Stepwise edits to a minibinder against a STAS/SEC14 domain protein

The target was a STAS/SEC14 domain-containing protein from Alphaproteobacteria.

Target sequence: MPLFWTLDHQERLLTAAAVGDVTRHDSDTFLDALEAAGVDAMAYRKLFDGSRGYTAMTANDLLALGVRIRGFHAQGPMGPLAVVTPPGQGDLVARILGVLAAADRPMRMFREIAPARRWIAAQAKVSISDHAGST

Starting binder sequence: GYKYKLTREDVKFQAEILAKALKDIVNLVKEDPKEAGVHLKGVKLAFKDLIEGIKKSVKEYGIILSKKEKKDLKKMKRLDKEINSLN

Computed backbone of the complex, before any changes:
Amino acid sequence: MPLFWTLDHQERLLTAAAVGDVTRHDSDTFLDALEAAGVDAMAYRKLFDGSRGYTAMTANDLLALGVRIRGFHAQGPMGPLAVVTPPGQGDLVARILGVLAAADRPMRMFREIAPARRWIAAQAKVSISDHAGST
Amino acid sequence: GYKYKLTREDVKFQAEILAKALKDIVNLVKEDPKEAGVHLKGVKLAFKDLIEGIKKSVKEYGIILSKKEKKDLKKMKRLDKEINSLN
């Protein structure tokens, strides 16, 4: 229960929050749910609030998660991502996941939720039907 | 698939983050190759994709890199070759 998420289909926004220790299993469960939600939901804008979270995952766990996230690009476009990190632990986690997850989509890291919300709200709400002629 | 149109700020962010993370990723694989080995093929592919994505964005937007950024990109290319030579 340390990782909560909601899909706002009207705003085309995935919001996730980490509270406490996020395990490899918690992360895989979240990614399973995103994958099950379908290709259109992967194109949603994403706001990940990690300000109240931490992780004891190893660097190998984080690399494996990053590799999995990179694999989602093969299924369809990945939407813009804003990540809020706490000061103590978040920089390393964000660097590893950001590098492996980034590419061909806008991404930013923030220390606070307010600027992250402003940035993600400014990103385009792109749908799969809007993509029909791009490739 | 669809490609988002990246801004100059997006490309700058990606290049900065990639430069900081590549050393950490290489060191991790070297420090604990047994633990990392299960995912090594996937790590190599993700690493290659990131470098290619950055190079494509730089070319697409005609970005002129600073001396520091050129040095960082050269280091990234060398680290990519090193990752591919592991195993």

Every structure and outcome below came from computation, so the rankings reflect predictions and not measured affinities.

1. The edit I17→F, in the binder's first helix, ranked better than the starting design. Isoleucine had touched only the target's M109, whereas phenylalanine also reached its R95, G98, V99 and M107. The larger ring probably filled a space between a target helix and strand. This variant became the template, the design on which further edits were made.

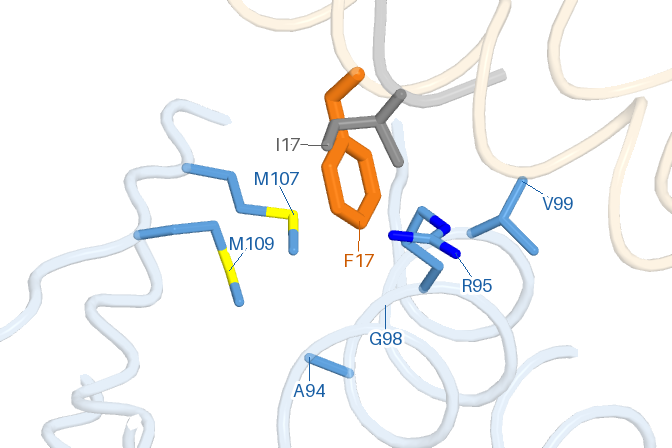
I17→F is shown among target R95, G98, V99, M107 and M109, with the old side chain gray, the new one orange and target residues blue. In every panel, a dashed line is a polar contact in that particular model; some don't hold up in repeat predictions, and the text doesn't count them.

2. With L18→Q, L28→R and E35→Y together, predicted binding was far weaker, and the template was kept. The original side chains had rested against the target: L18 on V99, L28 on A59 and I96, and E35 on N60. The variant could not be placed reliably, so its contacts were unknown. Putting polar groups against nonpolar surface was a plausible cause, but no single edit could be blamed.

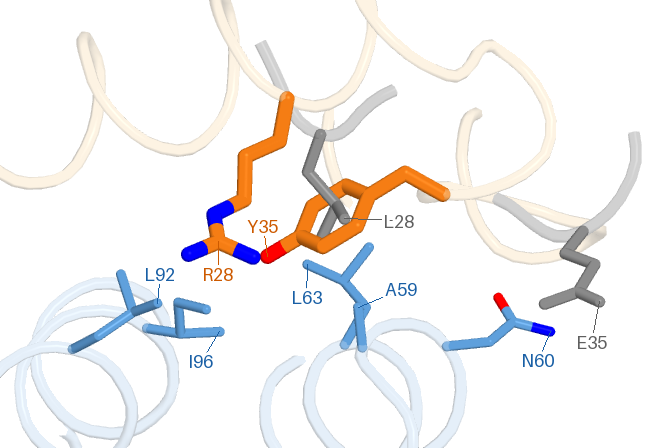
L28→R and E35→Y are shown with target A59, N60, L63, L92 and I96.

3. T7→Y, in the binder's opening loop, ranked worse and was dropped. Threonine had only grazed target R108, and tyrosine did no more than graze target P106. Nearby, binder Y4 lost its packing against target P80, P106 and V126, suggesting that the bulky ring disturbed the loop while offering little in return.

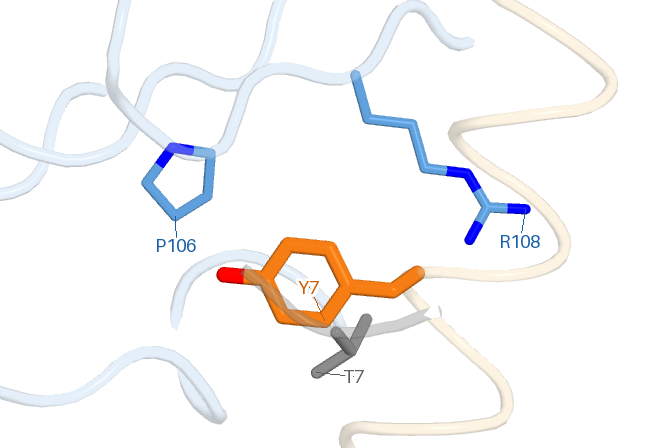
T7→Y is shown beside target P106 and R108.

4. Y2→I left predicted affinity about the same. In the template, this loop tyrosine lay against target H131. Isoleucine kept that contact and added target P77 and I128, while binder H39 lost a hydrogen bond to target N60. An aromatic ring did not seem essential here, but the edit was not carried forward.

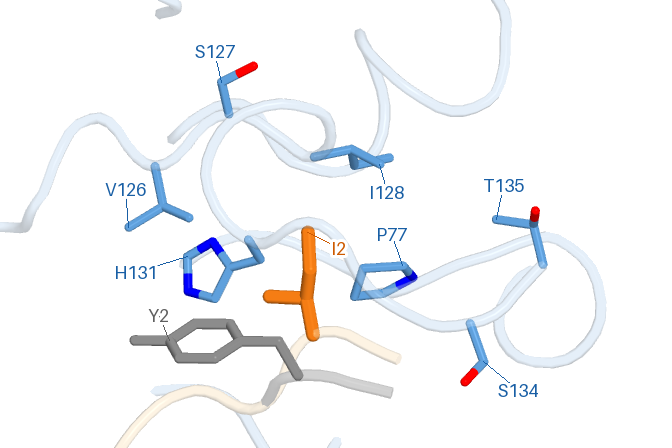
Y2→I is shown near target P77, V126, I128 and H131.

5. The combination of E9→K, I25→Q and A46→M ranked far worse and was discarded. Binder E9 had scarcely reached target R108, I25 had sat against target I96 and V99, and A46 against target R70. No dependable bound arrangement emerged for the variant. Losing the nonpolar I25, crowding position 46 or bringing a positive charge near R108 could each have contributed.

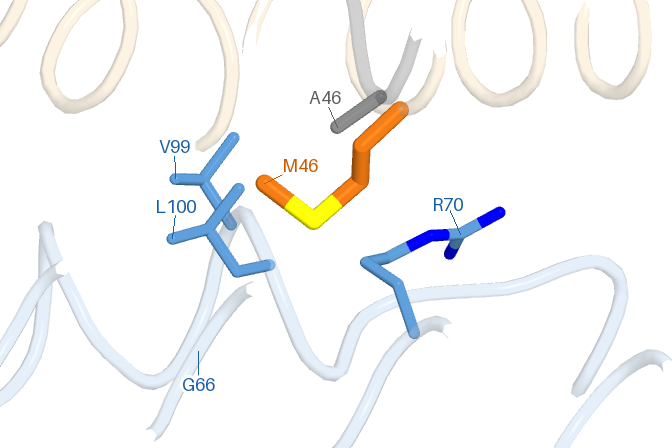
A46→M is shown with the variant overlaid on the template's pose, near target G66, R70, V99 and L100.

6. After N27→K, the ranking was essentially unchanged, and the template stayed. Neither side chain made lasting contact with the target from this spot in the first helix, which probably explained the tolerance. Binder I25 lost its contact with target V99, and H39 its hydrogen bond to target N60, at no evident cost.

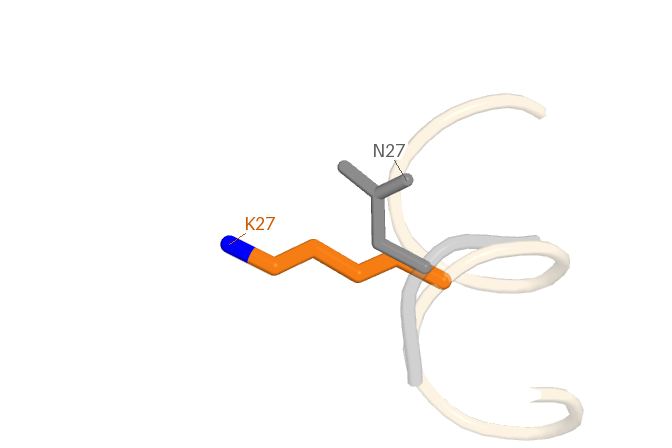
N27→K is shown with no target residue close enough to draw.

7. The L6→R variant was predicted to bind about as well as the template and was not adopted. The loop leucine had leaned on target R105 and P106. Arginine instead formed a salt bridge with target D104 and a hydrogen bond to the backbone of target A103. Binder Y4 shifted its contacts, and D10 lost its packing on target P106. The polar gains seemed to offset the lost packing.

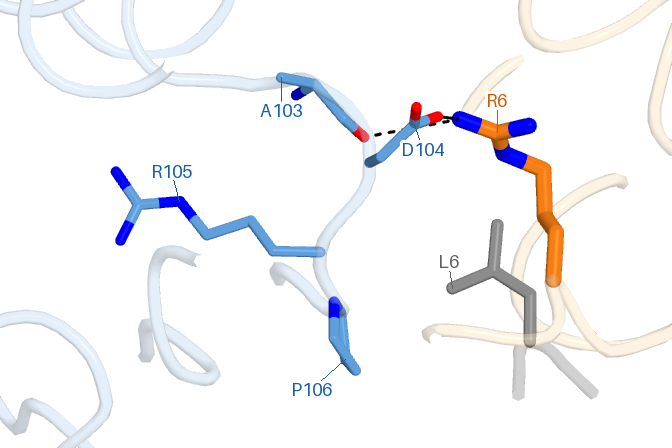
L6→R is shown alongside target A103, D104, R105 and P106.

8. Predicted affinity rose with A36→N, in the binder's second helix. Alanine had barely reached target N60 and L63, but asparagine hydrogen-bonded to the backbone of N60 and packed against L63. Binder E35 and H39 also gained hydrogen bonds to N60. The longer side chain appeared to seat this part of the helix more closely, and N36 entered the template.

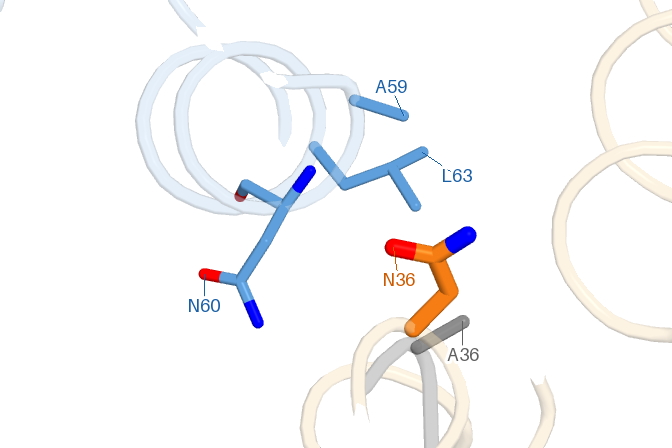
A36→N is shown with target A59, N60 and L63.

9. A21→Q, in the first helix, was predicted to bind worse and was set aside. Glutamine kept alanine's contacts with target R95 and V99 and even added a hydrogen bond to R95. However, binder Q14 lost its hydrogen bond to the backbone of target A103, F17 came off target R95, and I25 came off target L63. A long side chain here may have wedged its neighbours away.

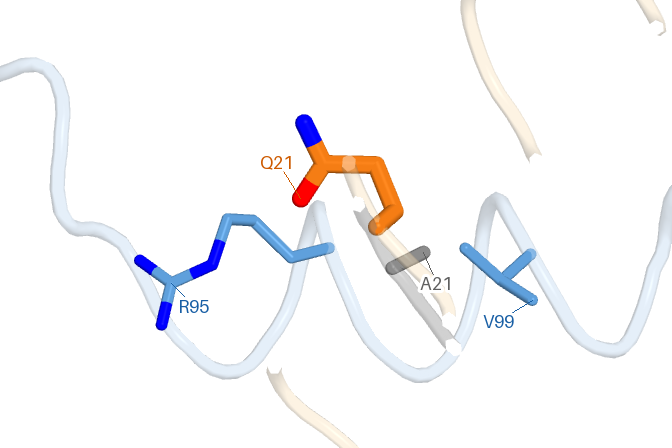
A21→Q is shown facing target R95 and V99.

10. Predicted binding was weaker with V38→H, so the template kept valine. Both side chains only brushed target N60 from the second helix. The backbone of binder E35 lost its hydrogen bond to N60, but the contacts otherwise offered little explanation.

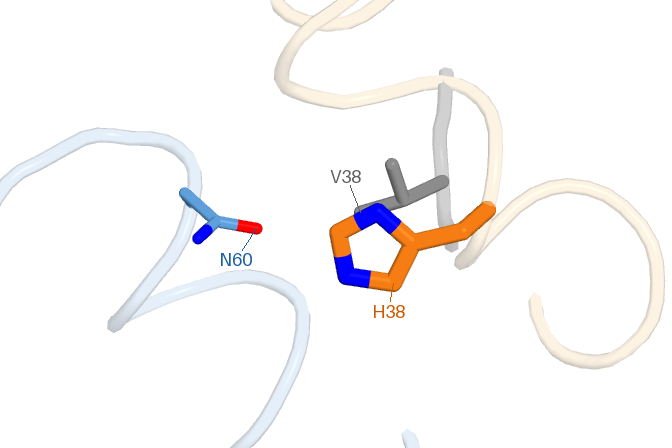
V38→H is shown next to target N60.

11. Made together, A21→G, L22→Q and K56→R ranked better, and all three joined the template. Binder A21 had packed against target R95 and V99, and L22 against V99, but their replacements touched these only lightly. In the second helix, R56 formed a salt bridge with target D104, where lysine had made no stable contact. Binder I25 gained target I96, while Q14 lost its hydrogen bond to target A103. The new charge pair or the extra room at position 21 may have helped, but this step could not separate them.

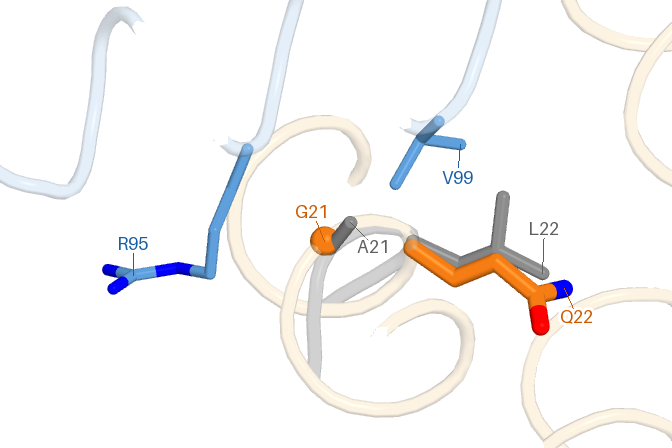
A21→G and L22→Q are shown with target R95 and V99.

12. Y2→E, L28→A and the reversal R56→K made predicted affinity fall, and none was kept. Binder position 2 traded packing on target P77 and H131 for a backbone hydrogen bond to H131. A28 hardly reached target A59 and lost leucine's contact with target I96, and K56 gave up the bridge to target D104. Binder E35 and H39 also lost contacts with target N60. Any of these losses could have mattered.

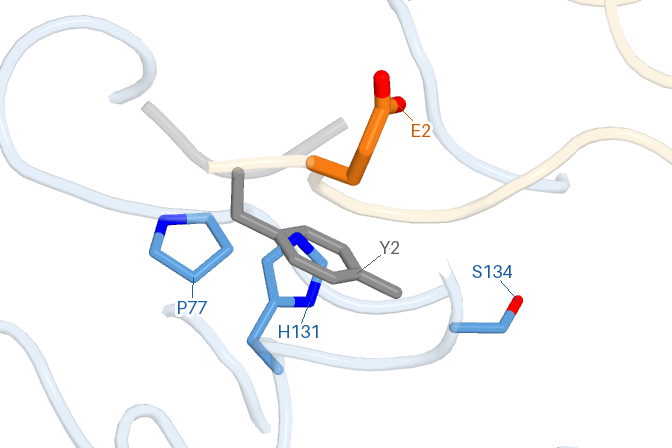
Y2→E is shown near target P77, H131 and S134.

13. A variant carrying Y4→M, D24→Q and I25→Y was predicted to bind far worse and was rejected. Compared with tyrosine, binder M4 lost target P77, M78 and G79, though it gained V126. Q24 still touched target R95 but lacked the salt bridge and the contact with target L92. Y25 kept only target L63, losing I96, V99 and L100. Binder F17 and L28 lost packing too, so the damage seemed widespread and could not be assigned to one edit.

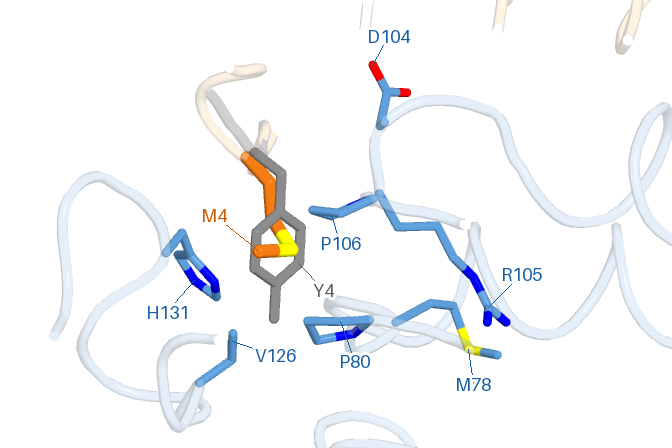
Y4→M is shown among target M78, P80, R105, P106 and V126.

14. With L50→N, in the second helix, predicted binding was stronger, and the edit passed into the template. Leucine had rested on target A102, whereas asparagine hydrogen-bonded to the backbone of target V99 and A103. Binder Q22 and D49 gained packing on target V99 and R70 respectively, although E35 lost its backbone hydrogen bond to target N60. Backbone groups near the end of a helix often lack partners, which may be why a small amide suited this site.

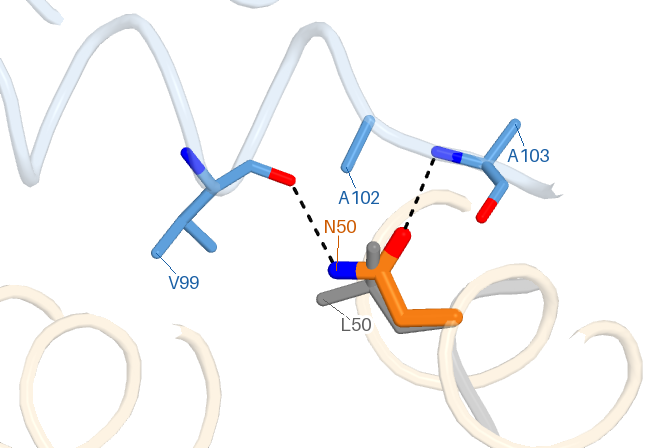
L50→N is shown beside target V99, A102 and A103.

15. N36→F ranked about level with the template, which kept asparagine. Phenylalanine gave up the hydrogen bond to the backbone of target N60 but packed against target A59, N60 and L63. Binder E35 also lost a hydrogen bond to N60. Read alongside step 8, this suggested that reaching the patch mattered more than making that particular bond.

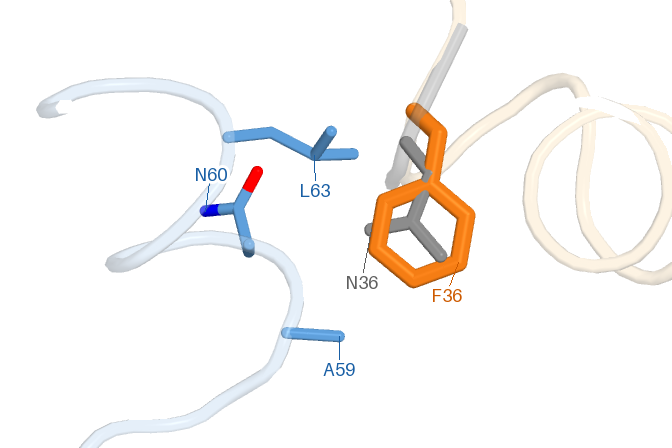
N36→F is shown with target A59, N60 and L63.

16. Predicted affinity held steady with F47→Y, and the edit was left out. Phenylalanine had packed against target V99 from the second helix, while tyrosine only skimmed it. The added hydroxyl found no target partner, and the looser contact apparently cost little.

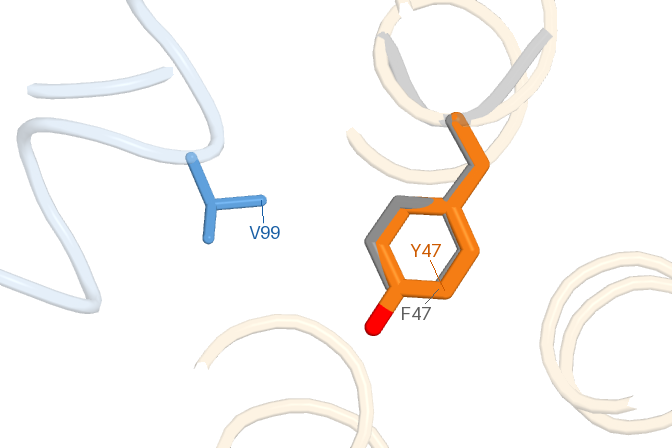
F47→Y is shown near target V99.

The best design overall was the template from step 14, carrying I17→F, A21→G, L22→Q, A36→N, L50→N and K56→R. It ranked far better than the start, and its interface was predicted with confidence.

Final binder sequence: GYKYKLTREDVKFQAEFLAKGQKDIVNLVKEDPKENGVHLKGVKLAFKDNIEGIKRSVKEYGIILSKKEKKDLKKMKRLDKEINSLN

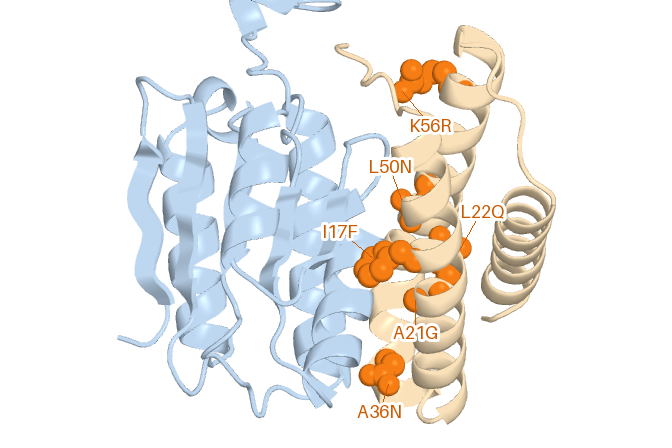
The whole final complex is shown with the target pale blue, the binder pale orange and the side chains that differ from the start as orange spheres.

Against this target, the predictions favored nonpolar packing along the binder's first helix: an aromatic ring at 17 against target G98, M107 and M109, and aliphatic side chains at 18, 25 and 28 over the surface around target L63, I96 and V99. In the second helix, they favored asparagine at 50 for the target backbone at V99 and A103, and a side chain at 36, polar or aromatic, long enough to reach target N60 and L63.

Around this core, the best design set Y4 against the target loops holding P80 and P106, and hydrogen-bonded Q14 to the backbone of target R105 and M107. It paired D10, D24 and D49 with target R108, R95 and R70 respectively, and R56 with target D104. Support for these choices, and for those at 18, 25 and 28, came only from modelled contacts or combined edits.

The predictions argued against a long side chain at binder position 21, tyrosine at 7 and histidine at 38. They weighed most heavily against combinations that replaced the first helix's aliphatic contacts at 18, 25 or 28 with polar or bulky residues.